Scientist: The target is probable small nuclear ribonucleoprotein G: MSKAHPPEVKKYMDKRMMLKLNGGRAVTGILRGFDPFMNVVLDDTVEECKDNTKNNIGMVVIRGNSIVMVEALDRV

The starting antibody Fv is: VH: EVQLVQSGAEVKKPGASVKVSCKASGYTFIKYVIHWVRQAPGQGLEWIGGIGPAEGLAIYRRKFQGRVTMTADTSTSTVYMELSSLRSEDTAVYYCARGYGSYLDYWGQGTLVTVSS VL: DVQVTQSPSSLSASVGDRVTITCRSSQSVKTLLFKNPLSWYLHKPGKAPQLLIYEASNRASGVPDRFSGSGSGTDFTLTISSLQPEDFATYYCMQVSGDSVTFGQGTKVEIK

Backbone model:
């Protein structure tokens, strides 16, 4: 967050990320792929439901236009 | 209606930098990647890169890595493209365009950047 | 590494002619979500490019029925069934491949 420029997507390959999605849903997973339209492939993905239930959903594709926010979790 | 309005034409010397703005309106800004595409005189369209405001992340064509920086300001719904170490070959019209799915559906009016000594 | 080649580079045609432009990718590519991530654009001097066809065959809103797209894998075609005077322009295909976007070199259509 102290960077003057947004980091490049490719630097987060194989890092754990949290994505907030439409409708107040969130997922966390390991970034395995992306395209220029921010469609991404996550692996070892956990969905965090509104009721605090966590579901393991494996490998998933997230459409870029469904993403509201992204946070890298493996930056340490 | 979706609109992308770009800043005005620029004249720069070799070695300088240029920063072009693209103000979006008429849609939910953070849901779409903004791409930058240029056309040098007598040449075709060339993709430079894109920035996802929601992701806070950018993707650059390898040819431009190290010279290009894209940023987004969600409070003003504006993206910026900065190109440094300008050369005469960077003379072009620069377009911003909204990405949806796998295509560019709305385009800005273009910004002429002229690099001359 | 994906190369996108348009054919022809230019052509001259009369109003009413059927015009076919092809776009060939050096390898079959898909995005994470899209089978045929290829789109077609029209570009006139002094104007912004305009989307004509997305995902190989879908006509964008407001685009006349004379424009159609087809193809899959590595070979794609834009067809103008009956060329009109306003169709004088340069046409570009655009392909999404991996982490990059590539335009064809363009096809200039001249009306005679």
């Amino acid at each position: 967050m102290s960077k003057a420029h947004p980091p490049e997507v490719k630097k987060y390959m194989d890092k754990r990320m949290m994505l907030k999605l439409n409708g107040g849903r969130a997922v966390t997973g390991i970034l395995r792929g992306f395209d220029p339209f921010m469609n991404v492939v996550l692996d070892d993905t956990v969905e965090e439901c509104k009721d605090n239930t966590k579901n393991n959903i494996g490998m998933v594709v997230i459409r870029g236009n469904s993403i509201v926010m992204v946070e890298a979790l493996d930056r340490v | 209606e979706v609109q992308l309005v770009q800043s005005g034409a620029e004249v720069k010397k070799p070695g300088a930098s240029v920063k072009v703005s693209c103000k979006a309106s008429g849609y939910t800004f953070i849901k779409y990647v903004i791409h930058w595409v240029r056309q040098a005189p007598g040449q075709g369209l060339e993709w430079i890169g894109g920035i996802g405001p929601a992701e806070g992340l950018a993707i650059y064509r390898r040819k431009f890595q190290g010279r290009v920086t894209m940023t987004a300001d969600t409070s003003t719904s504006t993206v910026y493209m900065e190109l440094s170490s300008l050369r005469s070959e960077d003379t072009a019209v620069y377009y911003c365009a909204r990405g949806y799915g796998s295509y560019l559906d709305y385009w800005g009016q273009g910004t002429l950047v002229t690099v001359s000594s | 590494d994906v190369q996108v080649t348009q054919s022809p580079s230019s052509l001259s045609a009369s109003v009413g002619d059927r015009v076919t432009i092809t776009c060939r990718s050096s390898q079959s590519v898909k995005t994470l979500l899209f089978k045929n991530p290829l789109s077609w654009y029209l570009h006139k001097p002094g104007k912004a490019p305009q989307l004509l066809i997305y995902e190989a065959s879908n006509r964008a809103s407001g685009v006349p029925d004379r424009f159609s797209g087809s193809g899959s894998g590595t070979d794609f075609t834009l067809t103008i069934s009956s060329l009109q005077p306003e169709d004088f322009a340069t046409y570009y295909c655009m392909q999404v491949s991996g982490d990059s976007v590539t335009f064809g070199q363009g096809t200039k259509v001249e009306i005679k």

Where do they meet?

Colleague: The target's Phe34, Pro36, Phe37 and Met38 form a hydrophobic patch gripped by both antibody chains, with polar Asp35, Arg63 and Asn65 nearby. VH CDR2 also pairs its backbone with target Pro7 and Val9. Numbering is sequential along each chain; antibody residues carry VH or VL, and unlabelled residues are the target's. All structures and binding effects here come from computation, not measurement.

Scientist: What does changing VL valine 96 to isoleucine do?

Colleague: The valine rests against Pro36 and Phe37. With isoleucine, predicted binding is far weaker, and no reliable pose emerges. There may be no room for an extra carbon.

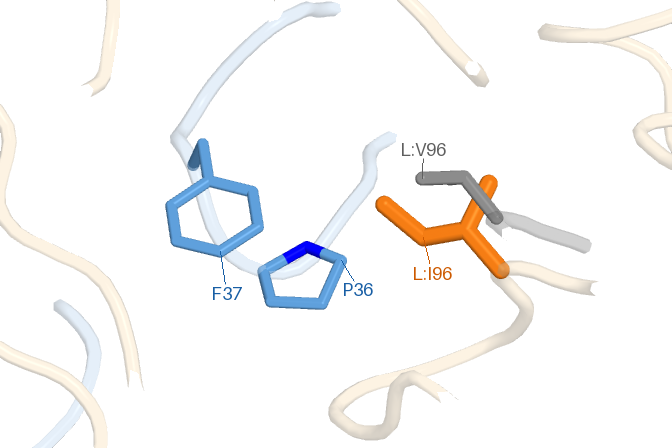
VL valine 96 to isoleucine beside Pro36 and Phe37, with the old side chain gray, the new one orange and target residues blue. The close-ups each come from a single predicted structure, whose polar contacts are dashed; the text goes by what most predictions agree on, which may be fewer bonds.

Scientist: And VH glycine 52 to asparagine?

Colleague: This CDR2 glycine only grazes Met38. Predicted affinity falls. Asparagine packs against Met38, but contacts with His5, Lys10 and Val68 are lost elsewhere as others form, suggesting that the side chain displaces the loop.

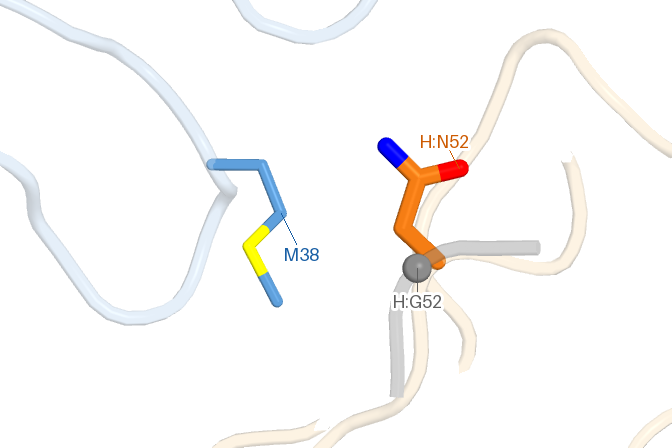
VH glycine 52 to asparagine, beside target Met38.

Scientist: What about VH serine 102 to tyrosine, in CDR3?

Colleague: The serine hardly reaches Phe37. The modelled interface improves, and this candidate becomes the running best. Tyrosine lies against Asp35 and Phe37 and hydrogen-bonds to Asp35. A ring tipped with a hydroxyl probably suits this half-greasy, half-polar spot.

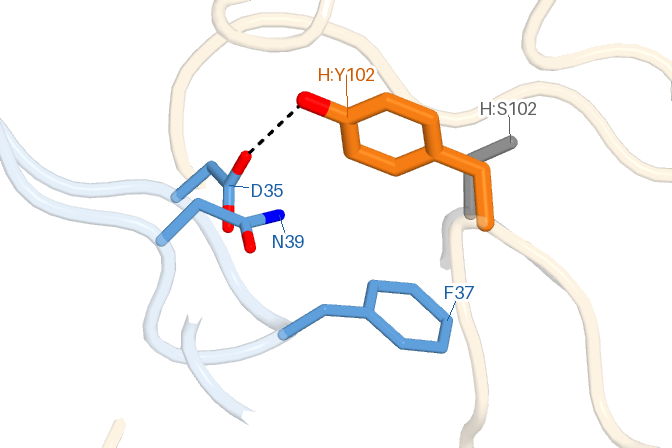
VH serine 102 to tyrosine, with target Asp35, Phe37 and Asn39.

Scientist: Suppose we combine VH histidine 35 to lysine with VH alanine 58 to phenylalanine?

Colleague: The histidine contacts Pro36 and Phe37, while the alanine makes backbone hydrogen bonds with Pro7 and Val9. This is a much poorer predicted binder, with no dependable pose. Burying lysine's charge could be costly, but the two effects aren't separated here.

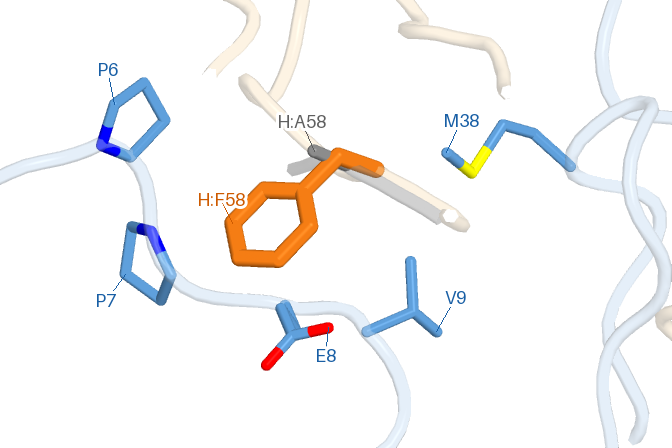
VH alanine 58 to phenylalanine, overlaid on the earlier pose, near target Pro6 through Val9 and Met38.

Scientist: How about VH alanine 58 to tryptophan with VH tyrosine 102 to serine?

Colleague: That replaces the same backbone-pairing alanine and the ring touching Asp35 and Phe37. Predicted binding is about unchanged, so the running best stays. Serine gives up the Asp35 bond. Tryptophan loses the backbone pairing with Pro7, but packs against Pro7 and Glu8 and hydrogen-bonds to Pro6's backbone. Gains and losses may cancel.

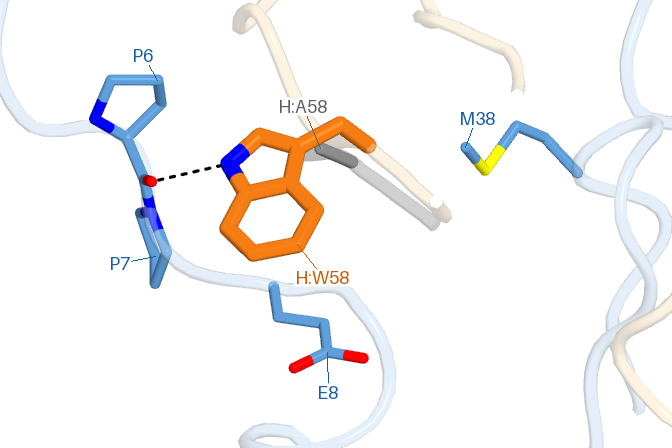
VH alanine 58 to tryptophan, with target Pro6, Pro7, Glu8 and Met38.

Scientist: What happens with VH glycine 52 to serine?

Colleague: This is again the glycine skimming Met38. The change is expected to reduce affinity. Serine meets Met38, but VH Lys31 and VH Tyr100 lose hold of Asn65. As with asparagine, filling this space seems to disturb the fit elsewhere.

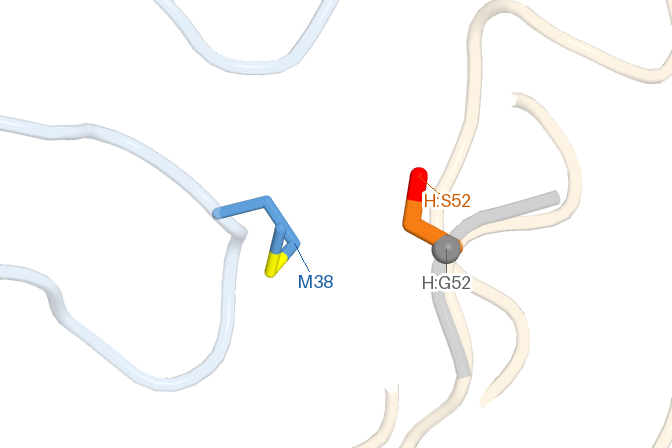
VH glycine 52 to serine, beside target Met38.

Scientist: And VH glutamate 55 to glutamine?

Colleague: The glutamate, in CDR2, lies among Met38, Ile67 and Val70. Predicted affinity rises, and the change is kept. Glutamine retains those contacts and adds a hydrogen bond to Gly64's backbone. A neutral amide probably suits hydrophobic neighbours better, and it can donate a hydrogen bond, which a carboxylate cannot.

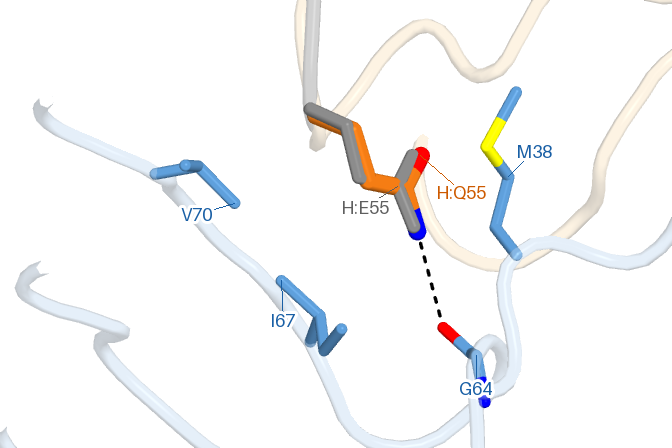
VH glutamate 55 to glutamine, with target Met38, Gly64, Ile67 and Val70.

Scientist: What of VH glycine 99 to glutamate?

Colleague: This CDR3 glycine lightly brushes Phe37 and Asn65. The modelled interface deteriorates sharply, leaving no trustworthy pose. Bulk and charge are probably hard to accommodate beside Phe37.

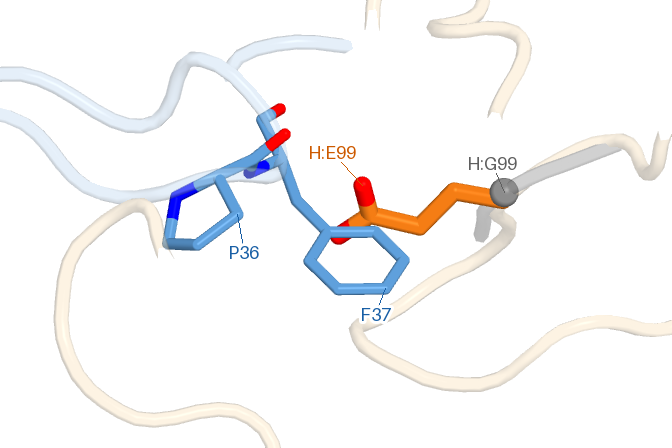
VH glycine 99 to glutamate, overlaid on the earlier pose, near target Pro36 and Phe37.

Scientist: Does VH alanine 54 to glycine matter?

Colleague: The alanine touches Val68. Predicted affinity holds roughly level, and the change isn't kept. Glycine only skims Val68, Met69 and Val70, so the methyl group appears to contribute little.

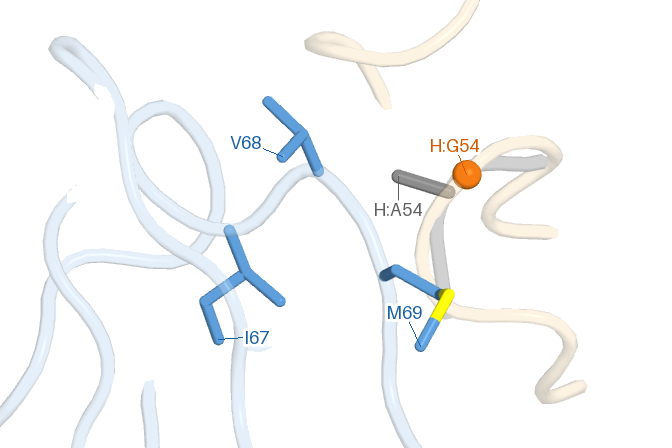
VH alanine 54 to glycine, with target Ile67, Val68 and Met69.

Scientist: Take VH glycine 50 to aspartate together with VH tyrosine 100 to glutamine.

Colleague: The glycine just reaches Met38, and the tyrosine leans on Asn65. Predicted binding is much weaker, and the antibody can't be placed with confidence. A charge crowded near Met38 is one possible cause, though neither change is isolated.

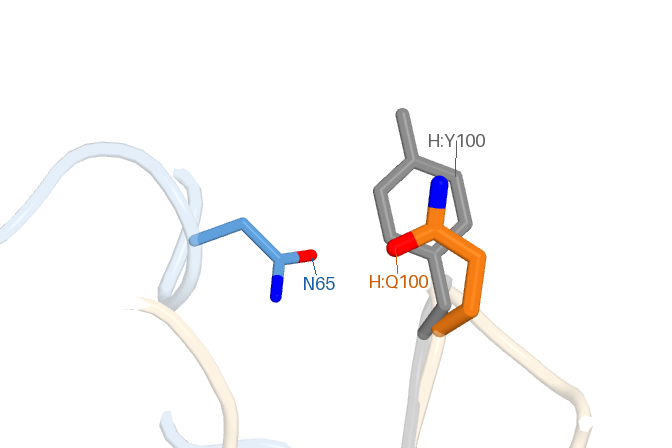
VH tyrosine 100 to glutamine, overlaid on the earlier pose, near target Asn65.

Scientist: And VL valine 101 to proline?

Colleague: This CDR3 valine sits against Pro36. The candidate is a poorer predicted binder. Proline keeps that contact, but VH His35 loses Pro36 and VL Asp99 loses Phe34. Its rigid backbone may reshape the loop.

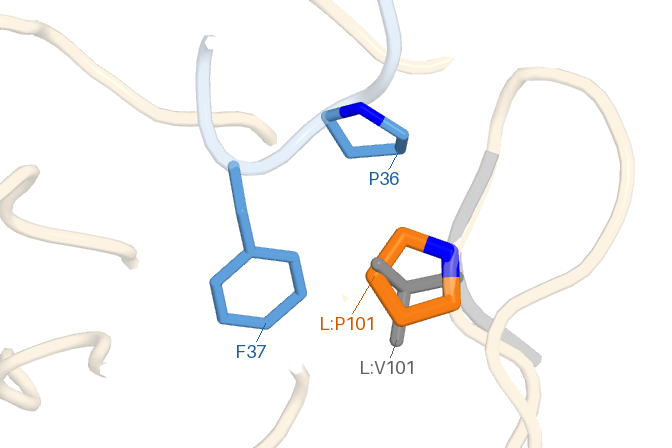
VL valine 101 to proline, with target Pro36 and Phe37.

Scientist: What does VH alanine 58 to phenylalanine do alone?

Colleague: The alanine's backbone pairs with Pro7 and Val9. Predicted affinity falls. The ring contacts Pro7 and Glu8, but the backbone bond to Pro7 goes. Tryptophan lost it too, but had a bond to Pro6 that may have compensated.

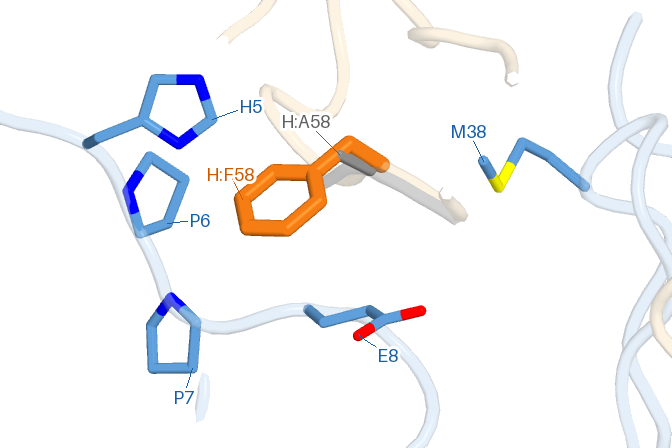
VH alanine 58 to phenylalanine, with target His5 through Glu8 and Met38.

Scientist: How about VH isoleucine 51 to phenylalanine plus VH glycine 99 to leucine?

Colleague: The isoleucine contacts Pro6, and the glycine brushes Phe37 and Asn65. The pair is expected to reduce affinity greatly. Phenylalanine scarcely meets the target, while leucine presses on Phe37 and VH Val33 loses it. Crowding at VH position 99 would fit the glutamate result, but either change could be responsible.

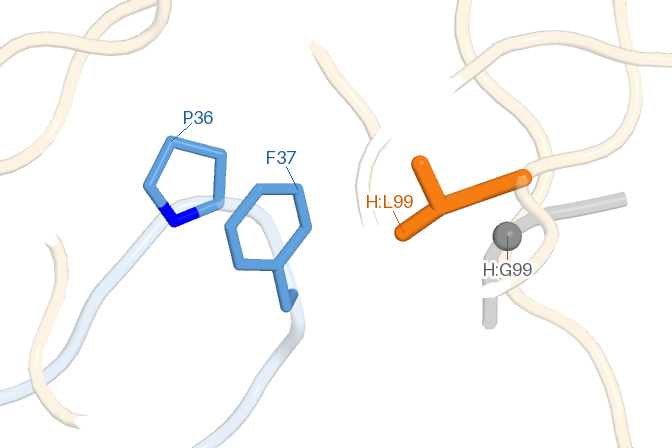
VH glycine 99 to leucine, with target Pro36 and Phe37.

Scientist: And VH isoleucine 30 to valine with VH tyrosine 102 to tryptophan?

Colleague: The isoleucine, in CDR1, touches Val68, and the tyrosine holds Asp35 and Phe37. The modelled interface deteriorates markedly. Valine falls short of Val68. Tryptophan still hydrogen-bonds to Asp35 but lacks the tyrosine's packing. Both losses may matter.

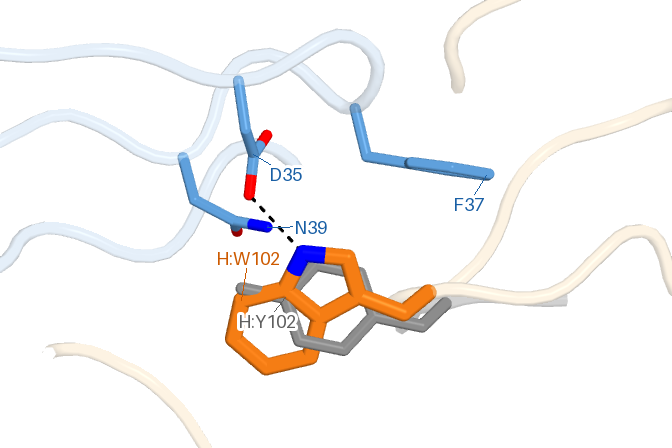
VH tyrosine 102 to tryptophan, with target Asp35, Phe37 and Asn39.

Scientist: What about VH tyrosine 100 to glycine with VH glycine 101 to aspartate?

Colleague: The tyrosine rests on Asn65, and the glycine has only glancing contact with Phe37, Asn39 and Asn65. Predicted binding is stronger, so both changes join the running best. Aspartate forms a salt bridge with Arg63, and VH Gly99 replaces VH Lys31 in making a backbone hydrogen bond to Asn65. The charge pair plausibly helps, and the new glycine may let the loop settle, but the credit can't be divided.

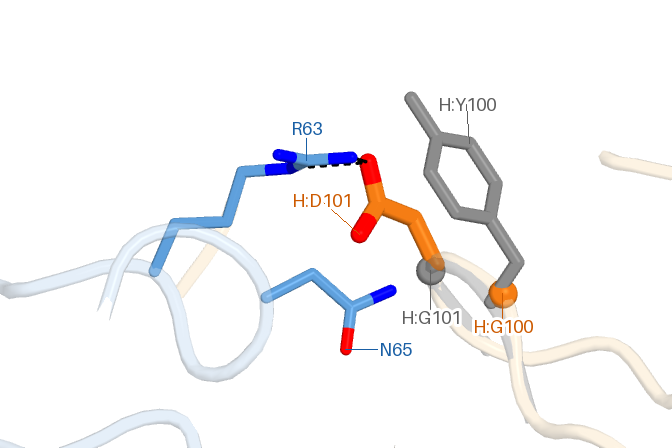
VH tyrosine 100 to glycine and VH glycine 101 to aspartate, with target Arg63 and Asn65.

Scientist: What comes of VH isoleucine 59 to tryptophan?

Colleague: The isoleucine, in CDR2, covers Phe34 and Pro36. Predicted affinity falls. Tryptophan adds contacts with Val9 and Asp35, while VH Gln65 loses its hydrogen bond to Lys10. The contacts don't clearly explain the decline.

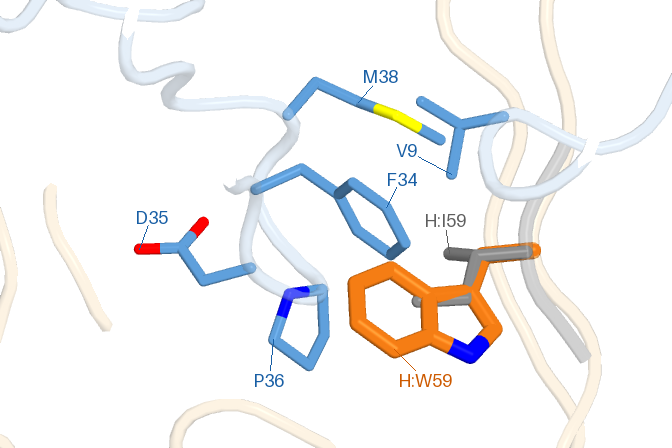
VH isoleucine 59 to tryptophan, with target Val9, Phe34, Asp35, Pro36 and Met38.

Scientist: And VH aspartate 101 to tyrosine?

Colleague: The aspartate makes the salt bridge with Arg63. Predicted binding is weaker. Tyrosine lies against Arg63 and Asn65 and hydrogen-bonds to Asn65, but the salt bridge and the VH Gly99 bond vanish. Charge seems more valuable here than size.

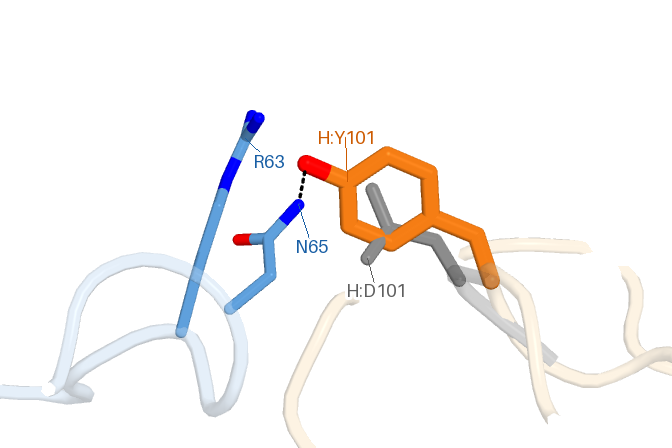
VH aspartate 101 to tyrosine, with target Arg63 and Asn65.

Scientist: How does VL glycine 98 to serine fare?

Colleague: This CDR3 glycine grazes Phe34, Asp35 and Pro36. The modelled interface is essentially unchanged, and the glycine stays. Serine touches the same residues just as lightly, apparently adding nothing.

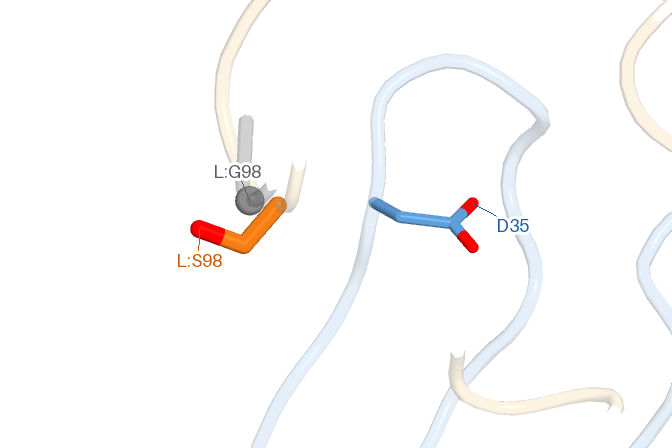
VL glycine 98 to serine, beside target Asp35.

Scientist: Which candidate is best overall?

Colleague: The one with four VH changes: glutamate 55 to glutamine, tyrosine 100 to glycine, glycine 101 to aspartate and serine 102 to tyrosine. It is a far better predicted binder than the start, with a confidently modelled interface.

Its sequence is: VH: EVQLVQSGAEVKKPGASVKVSCKASGYTFIKYVIHWVRQAPGQGLEWIGGIGPAQGLAIYRRKFQGRVTMTADTSTSTVYMELSSLRSEDTAVYYCARGGDYYLDYWGQGTLVTVSS VL: DVQVTQSPSSLSASVGDRVTITCRSSQSVKTLLFKNPLSWYLHKPGKAPQLLIYEASNRASGVPDRFSGSGSGTDFTLTISSLQPEDFATYYCMQVSGDSVTFGQGTKVEIK

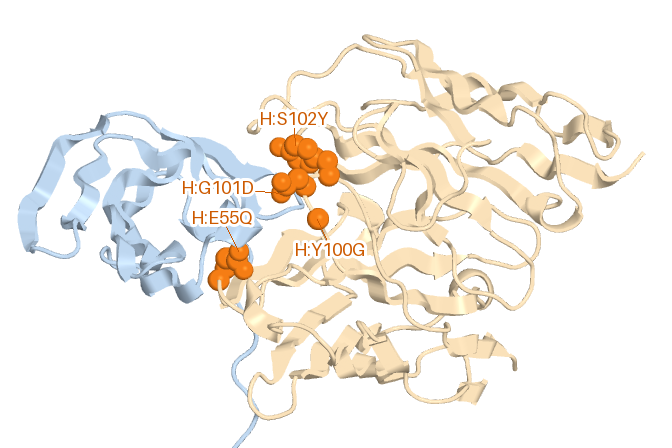
The final complex, with the target pale blue, the antibody pale orange and side chains that differ from the start as orange spheres.

Scientist: So what does this target want from a binder?

Colleague: The predictions favor a snug, uncharged cradle for Pro36, Phe37 and Met38, built from VH Val33, VH His35, VH Trp47, VH Ile59, VH Leu104, VL Val96 and VL Val101, with VL Leu32 against Phe34. VH Ala58 supplies the backbone pairing with Pro7 and Val9.

Around that core, they favor matched polar groups: tyrosine at VH 102 for Asp35 and Phe37, a neutral amide at VH 55 for Gly64's backbone, and an acid at VH 101, next to VH Gly100, for Arg63.

They also favor keeping glycine at VH 52 and VH 99, and avoiding extra bulk at VL 96 and VH 59, phenylalanine at VH 58 and proline at VL 101. New charges beside the hydrophobic patch look risky too, though that evidence comes mostly from paired changes.